# Reading the interface between a minibinder and a thioredoxin family protein

The surface we are looking at is made of a short strand, the loops nearby, and a helix lined with acidic side chains. It belongs to our target, a thioredoxin family protein from Campylobacterales, and a 74-residue minibinder covered it with its second and third helices. Every structure and binding outcome here was computed, not measured.

The target: MRLLILTFLLLSFTGCISETESKTTTYERNKGYGIPWEKDLDTAFKKAKEEKKILMVMAVSDDCVWCEKMKKKTLSEPKVAKKLENYVLVMADRETEDERGQLPPFKHVPVIFFMTHEKETLDNLRGYFSAEDFLEYLVDIEEE

The starting binder: QSPRLRALEAALAEVRAQPPGSRFLDDLEILLENRIQEMEAVLAADISPEERERRGQRIMRLFFRQAADLYAAQ

Each candidate was built on the running best, at first the starting binder. Substitutions always refer to the binder.

## The histidine loop and the neighbouring strand

We began with Glu33Leu, on the second helix, where the glutamate hydrogen-bonded to the target's His108. Introducing it greatly decreased predicted affinity, and the binder could no longer be placed reliably. Leucine's side chain cannot make that hydrogen bond, a likely cause.

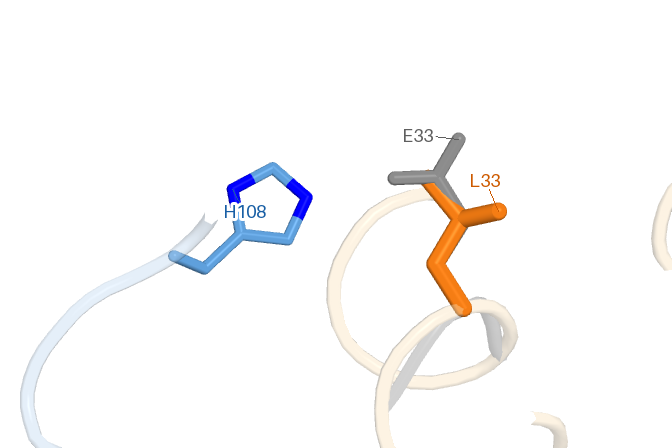
Glu33Leu overlaid on the earlier pose beside target His108, with the old side chain gray, the new one orange and target residues blue. Throughout, dashed lines are the polar contacts of just the one model drawn; the text follows the consensus of the predictions, so the two can differ.

Next came Glu33Arg, at the same His108 contact, with Arg58Met on the third helix. The binder's Arg58 had formed a salt bridge with target Asp123 and rested against Tyr137. With both substitutions, the binder was predicted to grip far worse. No dependable pose emerged, and either lost polar contact could have been responsible.

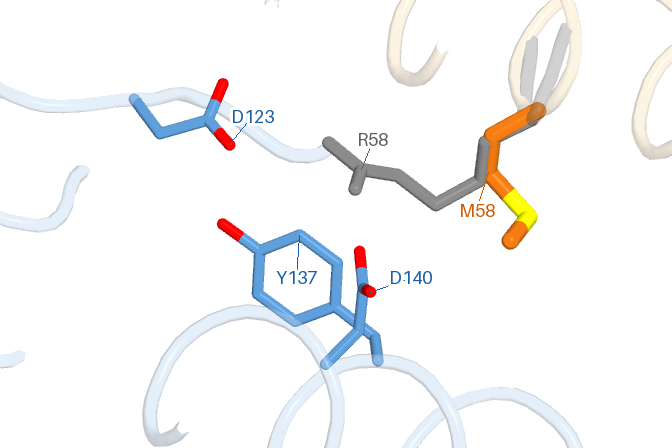
Arg58Met overlaid on the earlier pose, with target Asp123, Tyr137 and Asp140.

Glu33Lys changed only the partner of target His108. Should the binder carry it, the prediction ran, affinity would fall steeply. Again the pose was uncertain. Taken with leucine and arginine, lysine suggested that this position needed a hydrogen-bond acceptor or a negative charge.

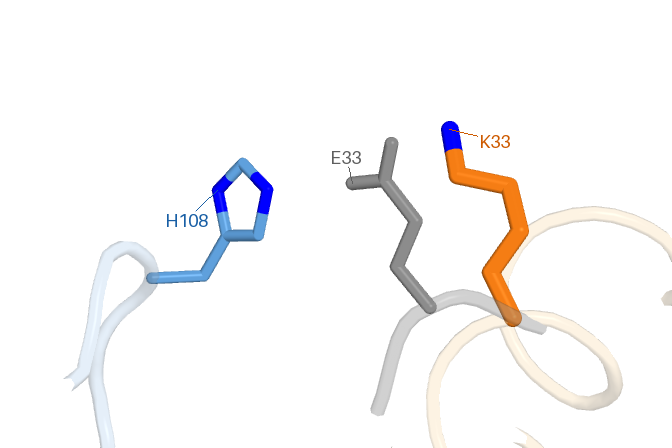
Glu33Lys beside target His108.

Asn34Gly and Gln66Asn came together. The original asparagine lay against target Arg126, and the glutamine hydrogen-bonded to the backbone of target Tyr128. With these in place, modelled engagement was far worse than for the running best, with no convincing arrangement. Glycine may have loosened the helix, or the shorter amide may have fallen out of reach.

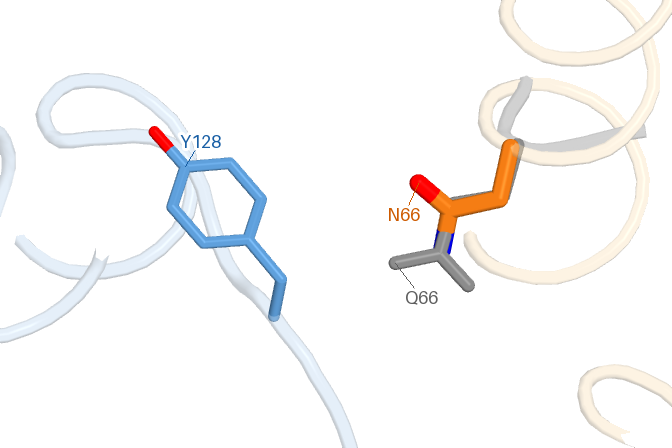
Gln66Asn overlaid on the earlier pose, with target Tyr128.

Ile30Tyr and Arg55Asn replaced an isoleucine touching target His108 and an arginine that bridged to target Asp123 and hydrogen-bonded to the Leu122 backbone. Per the model, the pair probably impaired recognition severely. The complex was too uncertain to read, though added bulk at the loop or a lost hold on the strand could explain it.

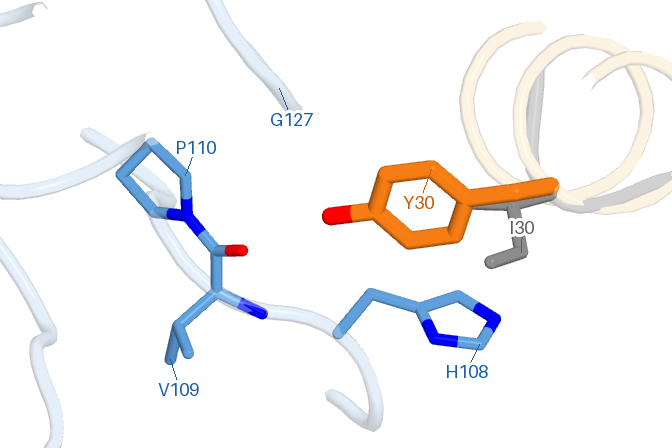
Ile30Tyr overlaid on the earlier pose, with target His108, Val109, Pro110 and Gly127.

Ile30Gln revisited that His108 contact, alongside Arg54His, at an arginine salt-bridged to target Glu144. Swapping these in gave a binder predicted to be weaker. The pose shifted, with Gln30 hydrogen-bonding to target His108 and His54 to target Asp140. Perhaps these bonds did not repay the lost salt bridge.

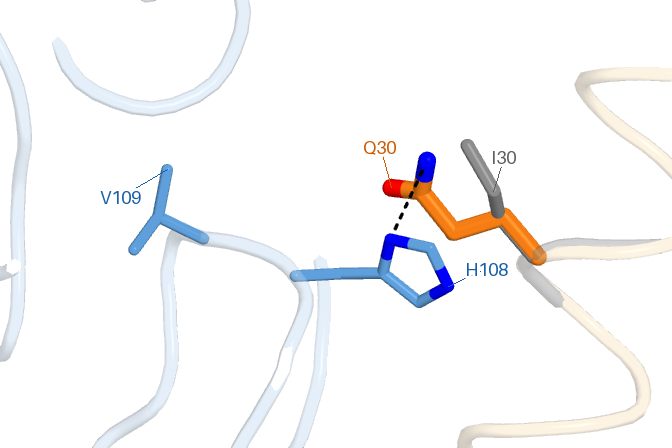
Ile30Gln with target His108 and Val109, the old binder overlaid on the new pose.

Asn34Phe then changed only the asparagine lying against target Arg126. Introducing it sharply decreased computed affinity and left no trustworthy pose. The ring was plausibly too large for a snug, polar site.

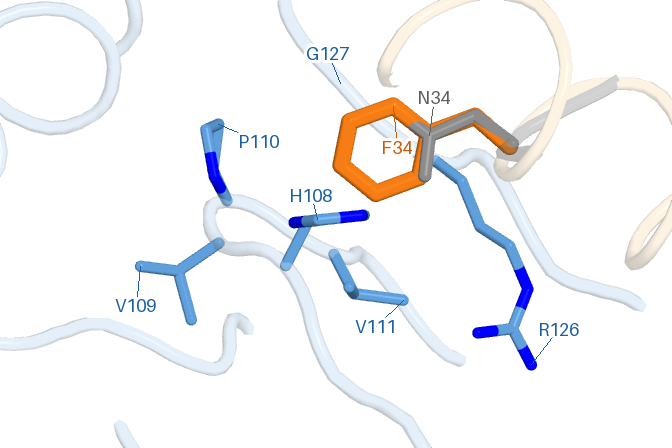
Asn34Phe overlaid on the earlier pose, among target residues including His108, Arg126 and Gly127.

## The acidic helix and the margins

Ile30Arg was paired with Glu51Lys. The isoleucine touched target His108, while the glutamate sat near another negative charge, target Glu144. With this pair, the binder was predicted to grip better, and it became the running best. Arg30 still leaned on target His108, and Lys51 now lay against target Glu144. Relief of charge repulsion was a likely reason, although neither substitution was tested alone.

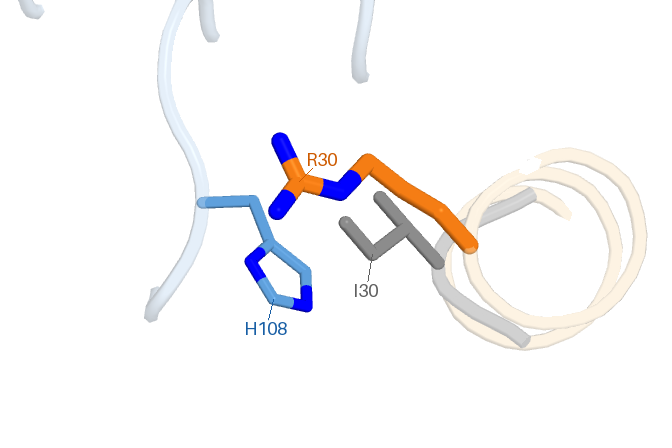
Ile30Arg beside target His108.

Arg65Met replaced an arginine that now formed salt bridges with target Asp133 and Glu136. Were the binder to carry it, affinity was expected to fall a long way. Methionine only grazed target Asp133. The binder's Arg61 also lost its bridge to target Asp140, and its Leu62 lost contact with Asp133, though its Arg58 gained a bridge to Asp140. This acidic patch apparently needed a positive partner.

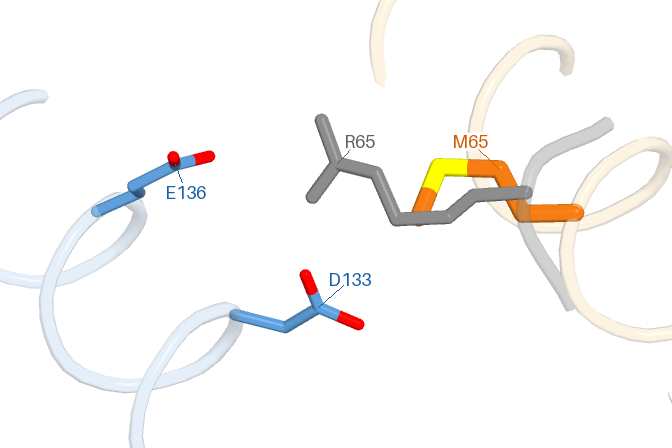
Arg65Met with target Asp133 and Glu136.

Tyr71Phe removed a hydroxyl from a residue with no lasting target contact. With it in place, modelled engagement was about as good as for the running best, which we kept. The pose shifted and the phenylalanine brushed target Leu9, seemingly too lightly to matter.

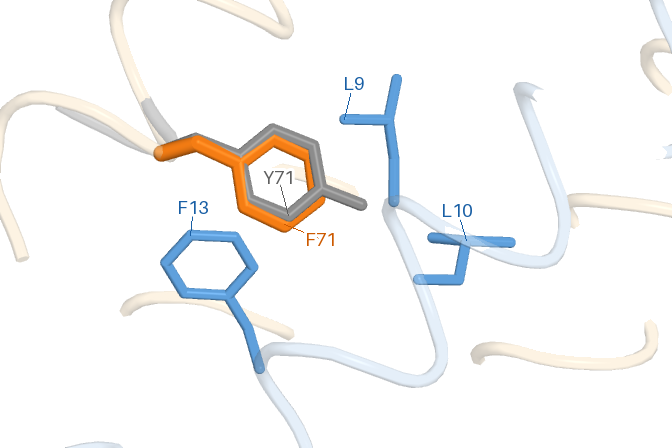
Tyr71Phe with target Leu9, Leu10 and Phe13, the old binder overlaid on the new pose.

## Around the target's Arg126

Arg30Met and Gln37Asn altered the arginine against target His108 and a glutamine hydrogen-bonded to target Arg126. Per the model, they probably impaired recognition. Both new residues still touched those partners, but the hydrogen bond was gone. Asparagine may have been too short, though losing the charge at binder position 30 could also have contributed.

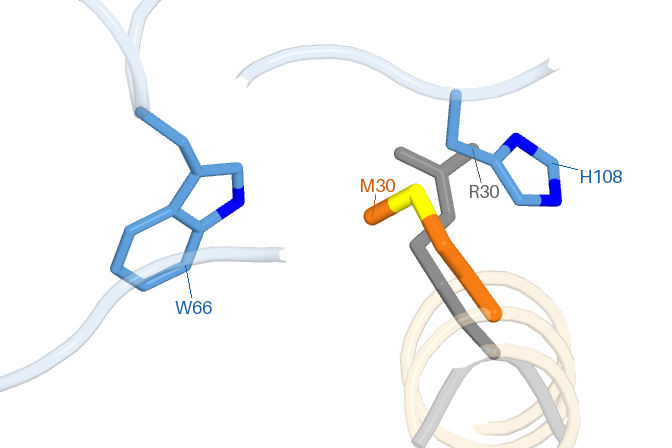
Arg30Met with target Trp66 and His108.

Next were Glu38Tyr and Ala41Leu. The glutamate lay against target Arg126 and hydrogen-bonded to its backbone, while the alanine just reached target Asn124. Swapping them in left a weaker binder in the prediction. Neither new side chain held a steady contact, and the binder shifted. Its Asn34 and Arg35 lost contacts with target Arg126, its Arg30 moved from target His108 to Tyr128, and its Leu12 and Asp26 met target His108 and Trp66, respectively. The extra bulk may have displaced the helix.

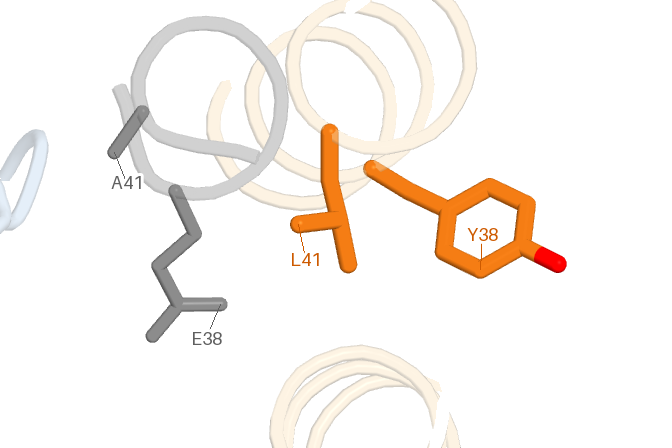
Glu38Tyr and Ala41Leu, the old binder overlaid on the new pose, with no target residue near enough to draw.

Asn34Gly returned with Glu38Arg, both at residues touching target Arg126. Introducing them decreased predicted affinity drastically, and no reliable complex formed. An arginine facing another arginine could be repelled, but glycine was a suspect too.

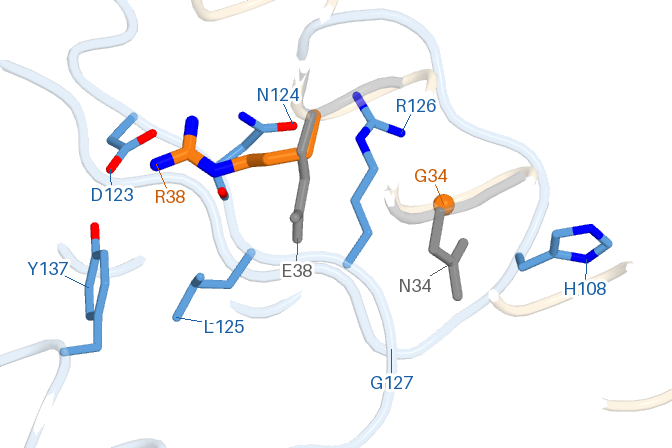
Glu38Arg and Asn34Gly overlaid on the earlier pose, with target His108, Asp123 through Gly127, and Tyr137.

Leu32Thr and Gln37Glu changed a leucine without steady target contact and the glutamine hydrogen-bonded to target Arg126. With these, the binder gripped better in the model, and both were carried forward. Thr32 likewise had no steady partner, while Glu37 formed a salt bridge with target Arg126. The binder's Arg35 also gained contact with target Phe129, and its Arg54 bridged to target Asp140 and Glu143. Glutamate keeps glutamine's reach and adds a complementary charge, which made it the likelier contributor, though it was not isolated.

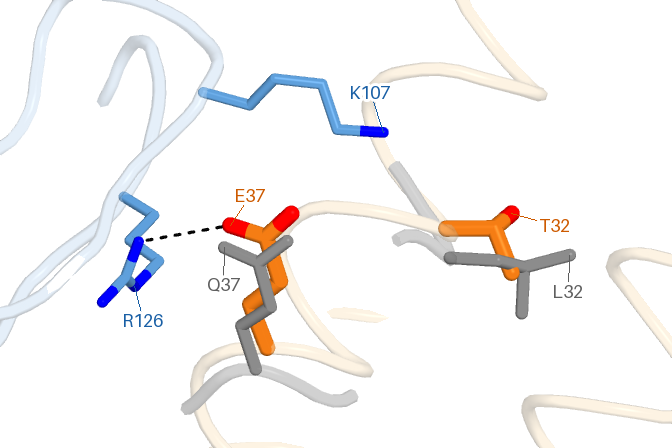
Gln37Glu and Leu32Thr with target Lys107 and Arg126.

## The aromatic patch and the adjoining loop

Leu62Phe enlarged a residue resting on target Phe129 and Asp133. Should the binder carry it, the model indicated, affinity would rise, so this candidate became the running best. The ring kept those contacts and extended to target Glu136 and Tyr137, while the binder's Gln66 gained a hydrogen bond to target Asp133. Phenylalanine probably filled the space by the target's aromatic rings more completely.

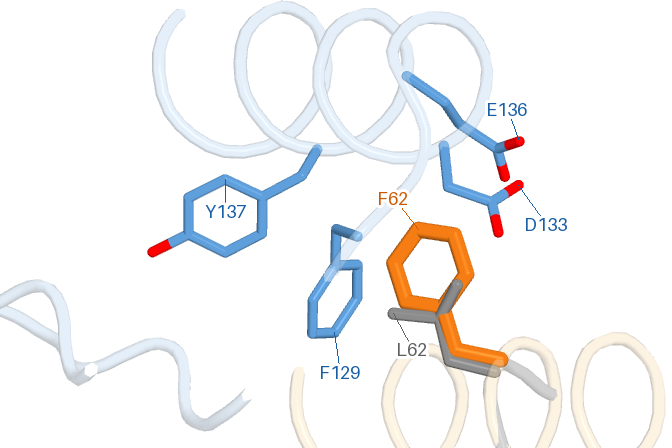
Leu62Phe with target Phe129, Asp133, Glu136 and Tyr137.

Gln18Glu, at a loop residue with no regular target partner, came with Phe62Asn, at the ring spanning that patch. With both in place, predicted engagement was worse than for the running best. The pose shifted, Glu18 found no partner, and Asn62 touched only target Phe129. The binder's Arg58 stopped packing against target Asp140, and its Gln66 lost the bond to target Asp133. A small polar residue presumably covered the patch poorly, though an effect of the loop substitution could not be excluded.

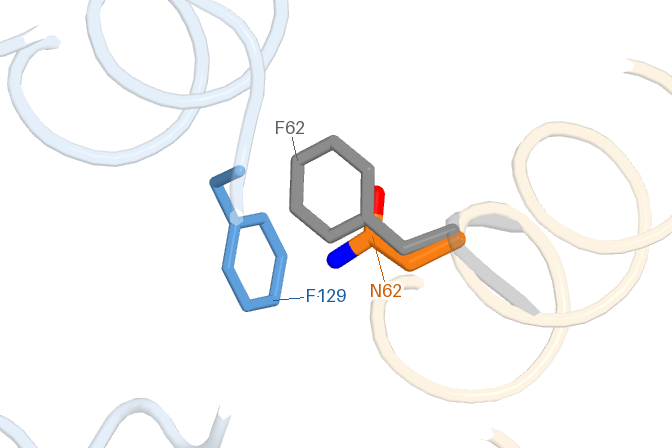
Phe62Asn with target Phe129, the old binder overlaid on the new pose.

Asp27Val and Asn34Lys replaced an aspartate that skimmed target Trp66 and the asparagine against target Arg126. Swapping these in produced a binder computed to be weaker. Val27 held no steady contact, while Lys34 touched target Arg126 and Gly127. A positive charge beside that arginine may have been unfavourable, but the substitutions were not separated.

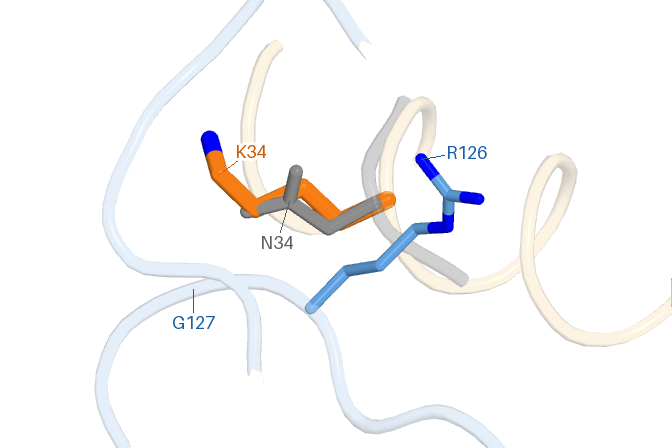
Asn34Lys with target Arg126 and Gly127.

## The whole interface

The best design overall carried Ile30Arg, Leu32Thr, Gln37Glu, Glu51Lys and Leu62Phe. It was predicted to bind far better than the start, with a confidently modelled interface.

Its sequence: QSPRLRALEAALAEVRAQPPGSRFLDDLERLTENRIEEMEAVLAADISPEKRERRGQRIMRFFFRQAADLYAAQ

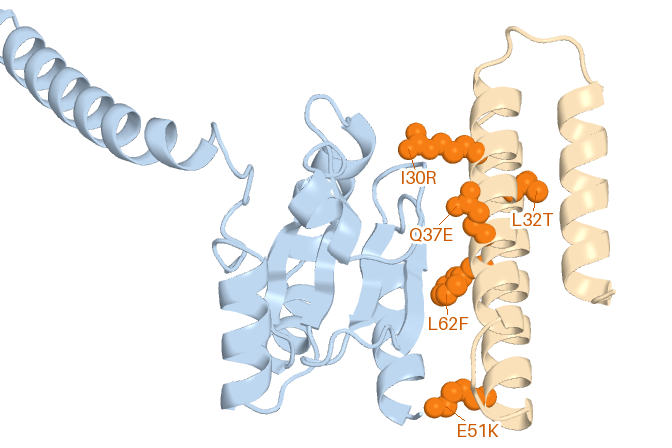
The final complex, with the target pale blue, the binder pale orange, and side chains that differ from the start as orange spheres.

So what did this target want? Facing its acidic residues, the predictions favored long, positive side chains on the binder's third helix. Arg55 and Arg58 paired with target Asp123 and Glu144, Arg61 with target Glu136, and Arg65 with target Asp133 and Glu136, while Lys51 lay against target Glu144. Of these, only Arg65 was tested alone. In their midst, binder position 62 did best with an aromatic ring against target Phe129 and Tyr137, and nearby Gln66 supplied a hydrogen bond.

Around target Arg126, the favored charge was reversed. The binder's second helix offered Glu37 and Glu38, a compact Asn34, and Arg35 reaching to the target's backbone. The predictions also strongly favored keeping the binder's Glu33, although its initial bond to target His108 was not among the final contacts.

They argued against removing the third helix's arginines, placing an acid beside target Glu144, or making binder position 62 small and polar. They also disfavored candidates with bulky or positive residues at binder positions 33, 34 and 38, or glycine at 34, bearing in mind that many of these substitutions were only seen in pairs.